The target was an HTH iclR-type domain-containing protein from Candidatus Lokiarchaeota archaeon.

Target sequence: MCANERIDYKLEILSILEDNPFGLTITEISDKTGFHRNTVSKYVSILEAEGLLNKRKISAARLYFSKKRKKLRKNLVVNFIQALLGAIKEKFPNEREAIKDIGRNILLDFDFPIGNLYLDEFKKAKKSKDISPKLKLFKEFYNAFDFFQDDLEISIIKLNNNKITYRISGSEFLEPKGKYLYFYYIACGITEATYLNNLNLEIECNVENLHLTGNPKENFIDITLKTQK

Starting minibinder: MSLKRIIRMLFRFAFRFFDNFPDADDDELYEFFSVLDSILDAFAKHSKNSSDSDDFDSFVDEAEDRFESFFARFEARRR

The two are predicted to dock like this:
């Protein structure tokens, strides 16, 4: 039982940059870390000299990027999707069903990077005659779609013969203002298409409950999968 | 209707970029995002100023041409 309270300025700056792959200015890094601008500037220069980050001037702004490709690629995809969904919701806030329909078609338009392990679990469930094991696959599918989130918690809060309700918490898309909620409507559409295409099972997947507060630990969304027969 | 078509196009080209260029560096990723962002901004302005379906089809065709032109030049540059 050991807690190390020492703060490594380089590690904290690298961590923030890895979570923001489109780049941050010195001011933005200072705001996100709480470090003074002079401290940030000093350690950013050290990290650049060590080959651990890049800088690029874009218009009047100087942006800094982490060079850690694996972590960068994961966070890049998440941050890109967040930026796109936020912009769409800001401009078109009342389009939940259109967004869900996009989700139904997104796998048909390109080879979405869903892990092979998810497909193996669907193959096993396809052999079962029971519906409940098929409905329980949502966690595996959701993890494949949302696989960049390490702190995600998914629990079953209701289950019967034709319905399952999942509570999802800890997702980066559950920020207090609901900026990224369209992610879950896309996910519901993808879920419906995946069950139809891989299990020949028609389901309805809907957002049932939403709880967003200023405290991220309290935030959750409930998603229900229900068979239609 | 028109919104679904634009969003579907944006996601299609975004995932095509990630599929075809998984080793893209930060400059290349920013270049692609700039094209996508400019099309989204142009669509927001277009949707405020026009409801004509022929004008929208022309907008979509032009946006798709911009993406295809981007990909052609991007692929040629990486060869």
């Amino acid at each position: 039982m050991c807690a190390n309270e020492r703060i490594d300025y380089k590690l904290e700056i690298l961590s923030i940059l890895e979570d923001n792959p489109f780049g941050l200015t010195i001011t933005e890094i200072s705001d996100k870390t709480g470090f003074h601008r002079n401290t940030v500037s000093k350690y950013v220069s050290i990290l650049e000299a060590e080959g651990l980050l890049n800088k690029r001037k874009i218009s009047a702004a100087r942006l800094y990027f982490s060079k850690k490709r694996k972590k960068l690629r994961k966070n890049l995809v998440v941050n890109f999707i967040q930026a796109l969904l936020g912009a769409i919701k800001e401009k078109f806030p009342n389009e939940r069903e259109a967004i869900k329909d996009i989700g139904r078609n997104i796998l048909l338009d390109f080879d979405f990077p869903i892990g092979n392990l998810y497909l193996d679990e669907f193959k096993k469930a396809k052999k079962s005659k029971d519906i409940s094991p098929k409905l329980k696959l949502f966690k595996e599918f959701y993890n494949a779609f949302d696989f960049f989130q390490d702190d995600l918690e998914i629990s079953i809060i209701k289950l019967n013969n034709n319905k399952i309700t999942y509570r999802i918490s800890g997702s980066e898309f559950l920020e207090p203002k609901g900026k990224y909620l369209y992610f879950y409507y896309i996910a519901c559409g993808i879920t419906e298409a995946t069950y139809l295409n891989n299990l020949n099972l028609e389901i309805e997947c809907n957002v049932e409950n939403l709880h967003l507060t200023g405290n991220p630990k309290e935030n959750f969304i409930d998603i229900t999968l229900k068979t239609q027969k | 209707m028109s919104l679904k078509r634009i969003i579907r196009m944006l996601f299609r080209f975004a995932f095509r970029f990630f599929d075809n260029f998984p080793d893209a560096d930060d400059d290349e990723l920013y270049e692609f995002f700039s094209v996508l962002d400019s099309i989204l901004d142009a669509f927001a302005k277009h949707s405020k100023n026009s409801s004509d379906s022929d004008d929208f089809d022309s907008f979509v065709d032009e946006a798709e041409d911009r993406f295809e032109s981007f990909f052609a030049r991007f692929e040629a540059r990486r060869r």

All structures and binding changes described here were predicted by computation, and none was confirmed by measurement.

## Step 1: Position 23

The starting design, the first reference, was mutated from D to Q at position 23, a loop residue that grazed target R73. This was flagged as a predicted affinity loss. The variant could not be placed reliably on the target. Removing a negative charge near an arginine may have cost some attraction.

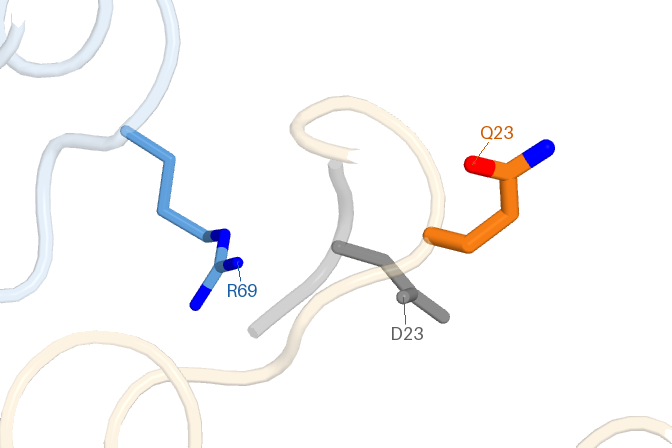
D to Q at position 23 near target R69, with the old side chain gray, the new one orange and target residues blue. The close-ups each come from a single predicted structure, whose polar contacts are dashed; the text counts only contacts that most of the models share.

## Step 2: Position 18

F to V at position 18 replaced a ring in helix 1 that rested against target V77 and F80. The complex was predicted to be looser than with the reference. No dependable pose emerged, and valine was probably too short to cover this hydrophobic patch.

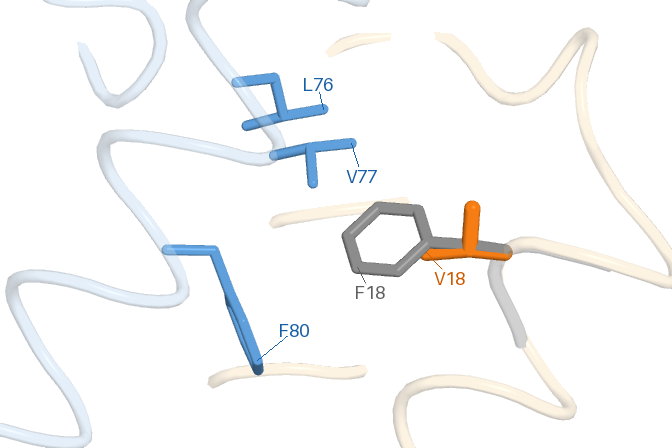
F to V at position 18, laid onto the earlier pose, with target L76, V77 and F80.

## Step 3: Position 8

R to H at position 8 changed a helix 1 residue that formed a salt bridge with target D109. Relative to the reference, the predicted association was essentially unaltered, and R8 was kept. Histidine lay against D109 and hydrogen-bonded to it, apparently an adequate substitute for the ion pair.

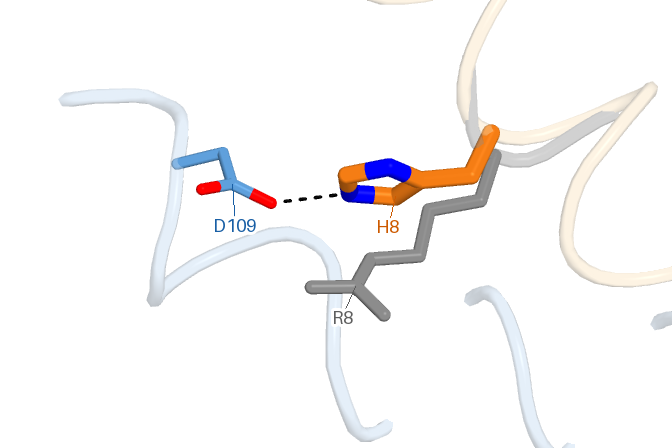
R to H at position 8 beside target D109.

## Step 4: Position 15

F to L at position 15 exchanged a helix 1 ring that contacted target F110 and F112. The computed call was no difference, so the reference stood. Leucine retained only F110, while the pose shifted and the backbone of binder A24 gained a hydrogen bond to target R73. The ring seemed dispensable.

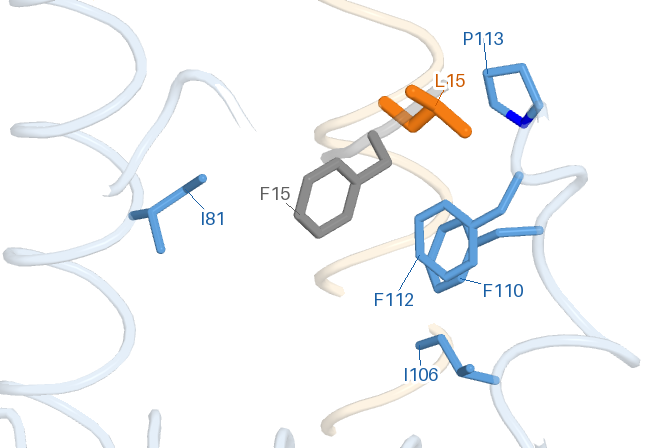
F to L at position 15 among target I106, F110 and F112.

## Step 5: Position 36

L to W at position 36 enlarged a helix 2 side chain that touched target F80. With this mutation, predicted binding went down. The binder's placement became uncertain, perhaps because the bulky indole could not fit where leucine had.

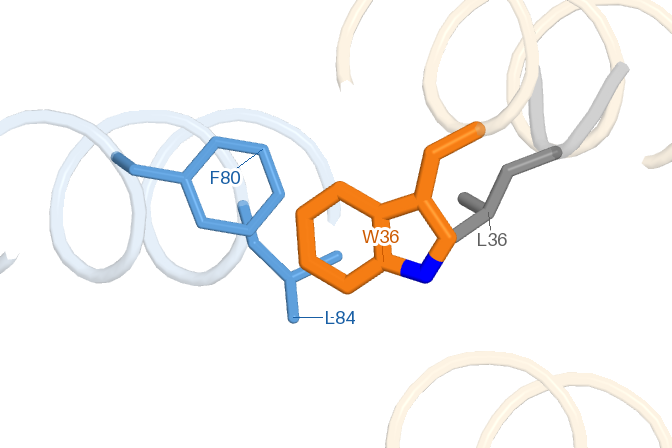
L to W at position 36 with target F80 and L84.

## Step 6: Position 11

F to W at position 11 altered a helix 1 residue nestled among target L84, I106 and I186. Compared with the reference, the variant showed a loss of predicted affinity. It yielded no trustworthy pose, suggesting that this aliphatic pocket had little room beyond a phenyl ring.

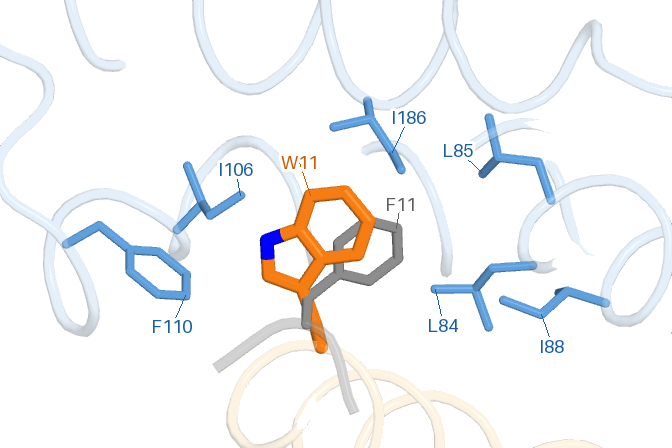
F to W at position 11 among target L84, I106, F110 and I186.

## Step 7: Position 7

I to W at position 7 replaced a helix 1 residue lying against target I88 and I102. The flag was a large predicted affinity loss. The complex could not be modelled with confidence. Tryptophan probably crowded the two isoleucines and held the helix away from the surface.

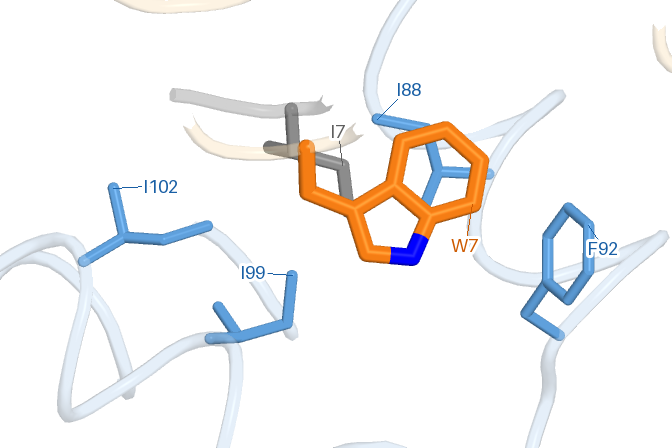
I to W at position 7 among target I88, F92, I99 and I102.

## Step 8: Position 4

K to V at position 4 removed a helix 1 lysine that touched target A98 and formed a salt bridge with target D101. The complex was predicted to be tighter, and the variant became the reference.

Valine kept A98 and added target I102. Binder R8 also reached I102, and binder D26 met target L76. Nonpolar packing apparently outweighed the salt bridge, as it can when water competes for exposed charges.

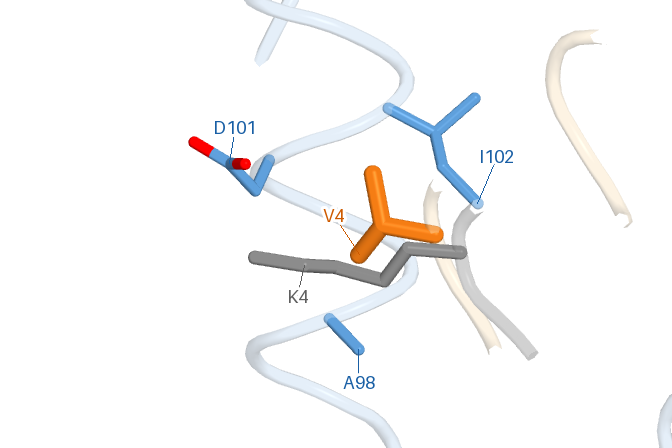
K to V at position 4 with target A98, D101 and I102.

## Step 9: Position 19

D to F at position 19 changed a helix 1 residue with no persistent target contact. Relative to the reference, this greatly weakened the predicted association. No reliable pose was found, and the old contacts offered no explanation.

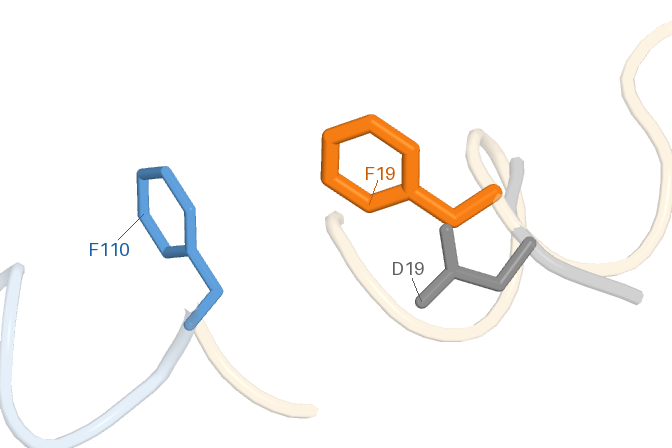
D to F at position 19, laid onto the earlier pose, near target F110.

## Step 10: Position 32

F to L at position 32 replaced a helix 2 ring that leaned on target F80. The computed call was far better, and this design became the reference.

Leucine still touched F80, and binder F33 gained target A87, although the contacts of binder V4 with target I102 and binder D26 with target L76 disappeared. The smaller, branched side chain may have let helix 2 settle more favorably, but the contacts hardly explained so large a change.

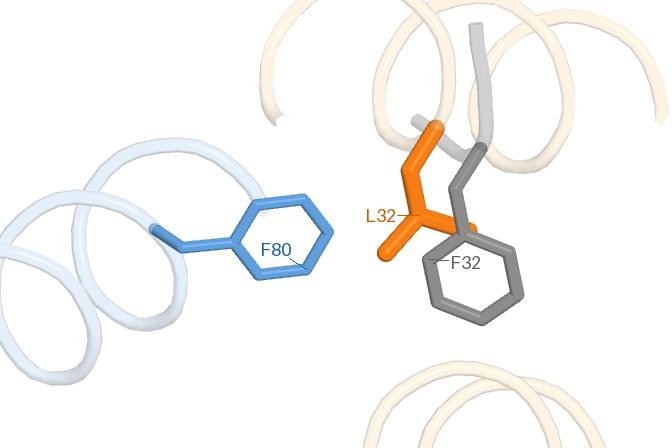
F to L at position 32 against target F80.

## Step 11: Positions 12 and 32

R to F at position 12 was combined with L to M at position 32. Binder R12 had brushed target F110, and L32 had contacted target F80. Predicted binding went down sharply.

F12 only skimmed target D109, while M32 kept F80. Binder V4 regained target I102, but binder F11 lost target F110 and binder F18 lost target V77. Losing a positive charge near D109 or leucine's branched shape could each have contributed.

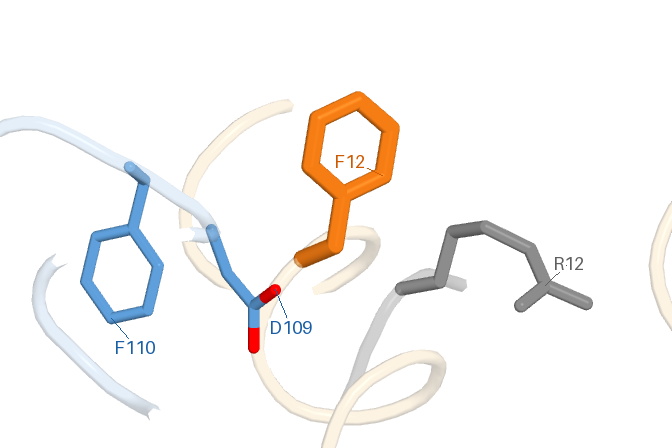
R to F at position 12 near target D109 and F110.

## Step 12: Positions 33 and 36

F to T at position 33 came with L to V at position 36. Binder F33 had spanned target F80, A83, L84 and A87, and L36 had touched F80. Compared with the reference, the variant showed a large loss of predicted affinity.

T33 scarcely reached F80 and A83, whereas V36 kept F80. Binder L40 lost target F92, though binder V4 regained target I102. Reduced hydrophobic coverage was a likely cause, and both new residues, being beta-branched, are also poorer helix formers. Their effects were not separated.

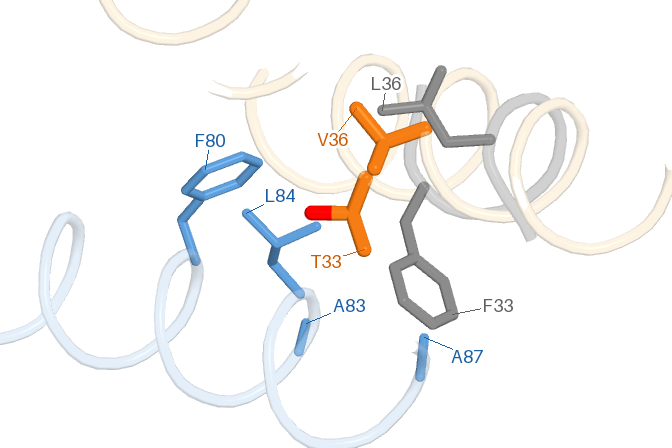
F to T at position 33 and L to V at position 36 with target F80, A83, L84 and A87.

## Step 13: Positions 15 and 47

F to G at position 15 was paired with S to R at position 47. Binder F15 had contacted target F110 and F112, while S47, in helix 2, had grazed target F92. The pair was flagged as a predicted affinity gain and carried forward into the reference.

G15 only skimmed target D109 and F110, and R47 formed a salt bridge with target E95. Binder R8 and R12 settled against D109, and binder V4 regained target I102, while binder L40 lost F92. The new ion pair, a closer approach of helix 1, or both may have helped.

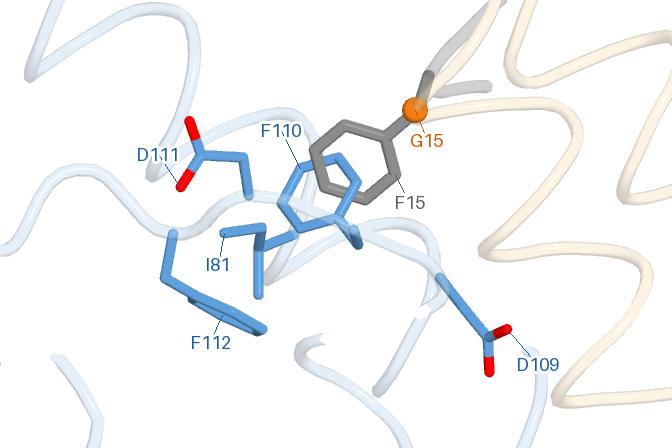
F to G at position 15 near target D109, F110 and F112.

## Step 14: Position 43

F to Y at position 43 added a hydroxyl to a helix 2 ring that met target F92. The complex was predicted to be no different from the reference, which was retained. Tyrosine preserved the contact, so the shared ring was probably what mattered.

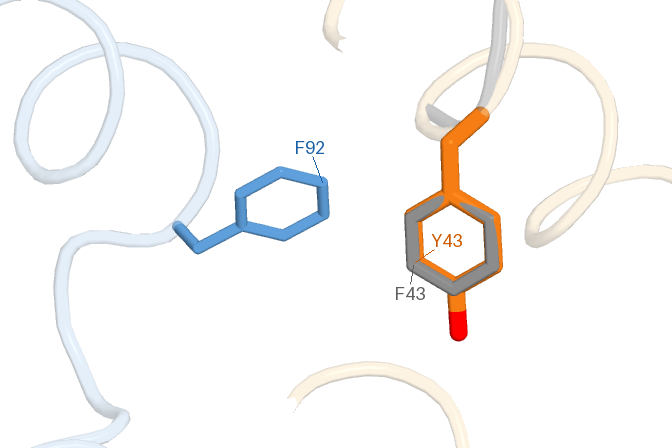
F to Y at position 43 beside target F92, with the old binder laid onto the new pose.

## Step 15: Positions 3 and 12

L to M at position 3 accompanied R to Q at position 12. Binder L3, in helix 1, had touched target F92 and E95, and R12 had formed a salt bridge with target D109. Relative to the reference, the pair weakened the predicted association.

M3 kept both partners, and Q12 hydrogen-bonded to D109. Binder L40 and R47 gained F92, but binder R8 lay less closely against D109, and binder F11 and A14 lost target F110. The missing charge may have loosened this region, although methionine's part remained unknown.

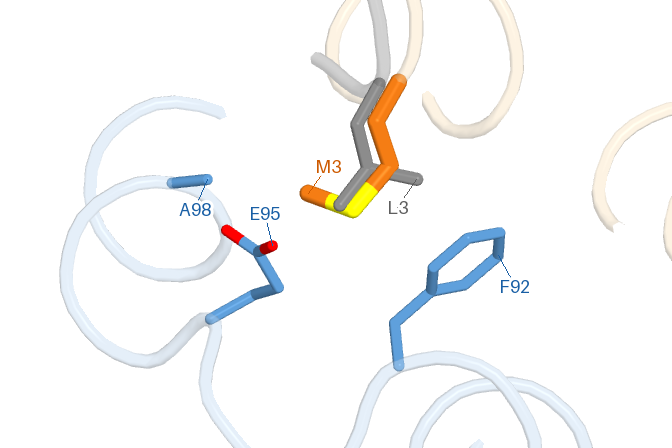
L to M at position 3 with target F92, E95 and A98.

## Step 16: Positions 4 and 19

V to E at position 4 was made with D to Q at position 19. Binder V4 had rested on target A98 and I102, while D19 had no lasting partner. The computed call was worse.

E4 touched I102 and hydrogen-bonded to target N105, but sat close to the negatively charged target D101. Q19 found no partner, and binder A14 lost target F110. Charge repulsion was plausible, yet position 19 had already proved sensitive and could have shared responsibility.

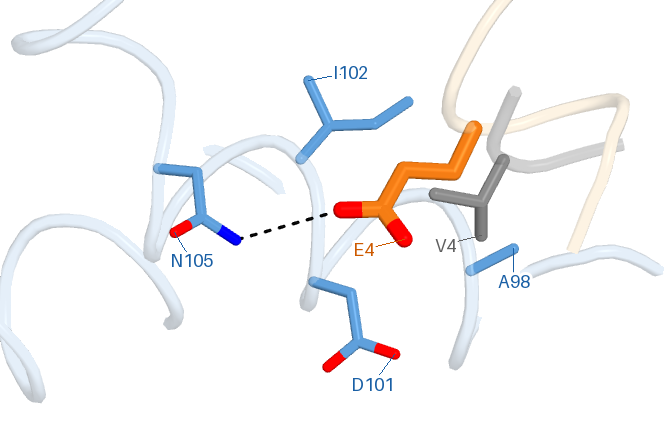
V to E at position 4 among target A98, D101, I102 and N105.

## Step 17: Position 53

S to E at position 53 changed a helix 3 residue that made no regular target contact. Predicted binding stayed put, as did the reference. Glutamate also remained clear of the target, which probably made its charge unimportant.

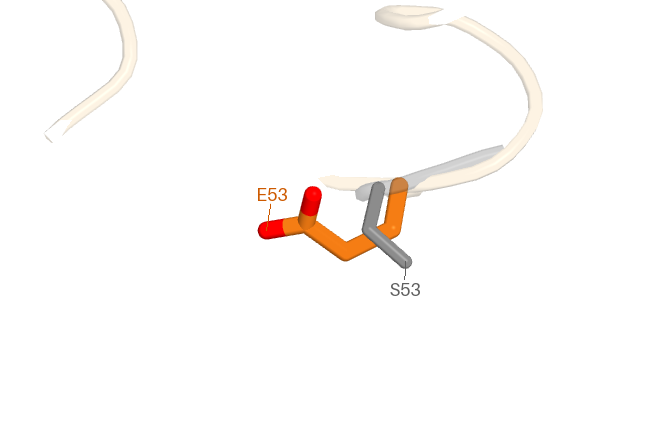
S to E at position 53, with no target residue close enough to draw.

## Step 18: Positions 3 and 18

L to E at position 3 was combined with F to G at position 18. Binder L3 had contacted target F92 and E95, and F18 had contacted target F80 and F110. Compared with the reference, the variant showed a large loss of predicted affinity.

Its position on the target was unresolved. Glutamate may have been repelled by E95, while glycine removed a ring that even valine had failed to replace. Either could have contributed.

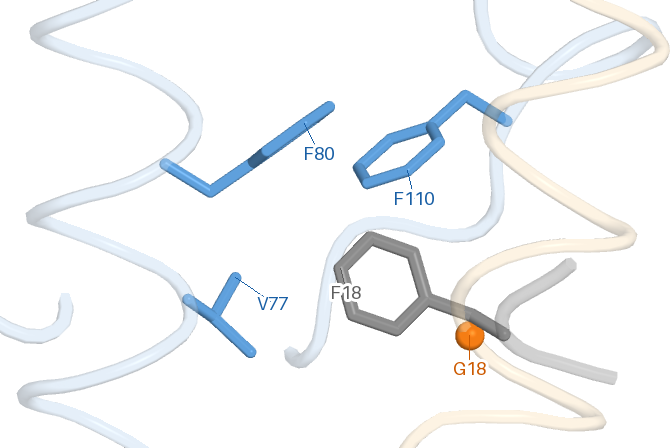
F to G at position 18, laid onto the earlier pose, with target V77, F80 and F110.

## What the predictions favored

The best design came from step 13 and was predicted to bind far better than the start, with a confidently modelled interface. It carried K to V at position 4, F to G at position 15, F to L at position 32 and S to R at position 47.

Final sequence: MSLVRIIRMLFRFAGRFFDNFPDADDDELYELFSVLDSILDAFAKHRKNSSDSDDFDSFVDEAEDRFESFFARFEARRR

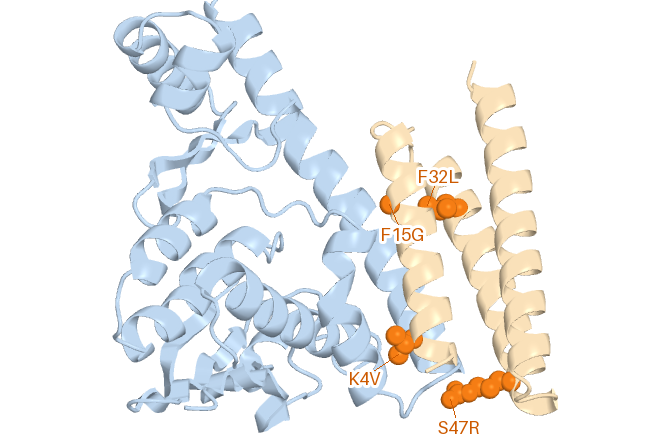
The final complex, with the target pale blue, the binder pale orange and the mutated side chains as orange spheres.

The predictions favored two helices presenting closely sized hydrophobic side chains. In helix 1, binder L3 met target F92, V4 met A98 and I102, I7 met I88 and I102, and F11 met L84, I106 and F110. Target F80 was surrounded by binder F18, L32, F33 and L36, where the preferred pattern was rings at 18 and 33 and leucines at 32 and 36. Position 43 accepted either F or Y, and position 15 needed no ring.

Around this core, the favored design matched the target's charges: binder R8 and R12 paired with target D109, binder R47 with target E95, and binder D37 and D41 with target K91. Histidine also served at position 8, while the evidence for 12 and 47 came only from paired mutations, and 37 and 41 were never varied.

The predictions argued against tryptophan at 7, 11 or 36, shrinking F18, phenylalanine at 19 and glutamine at 23. Less certainly, since other mutations came along, they disfavored shrinking F33, removing the charge at 12, and placing acidic residues at 3 or 4 beside target E95 and D101.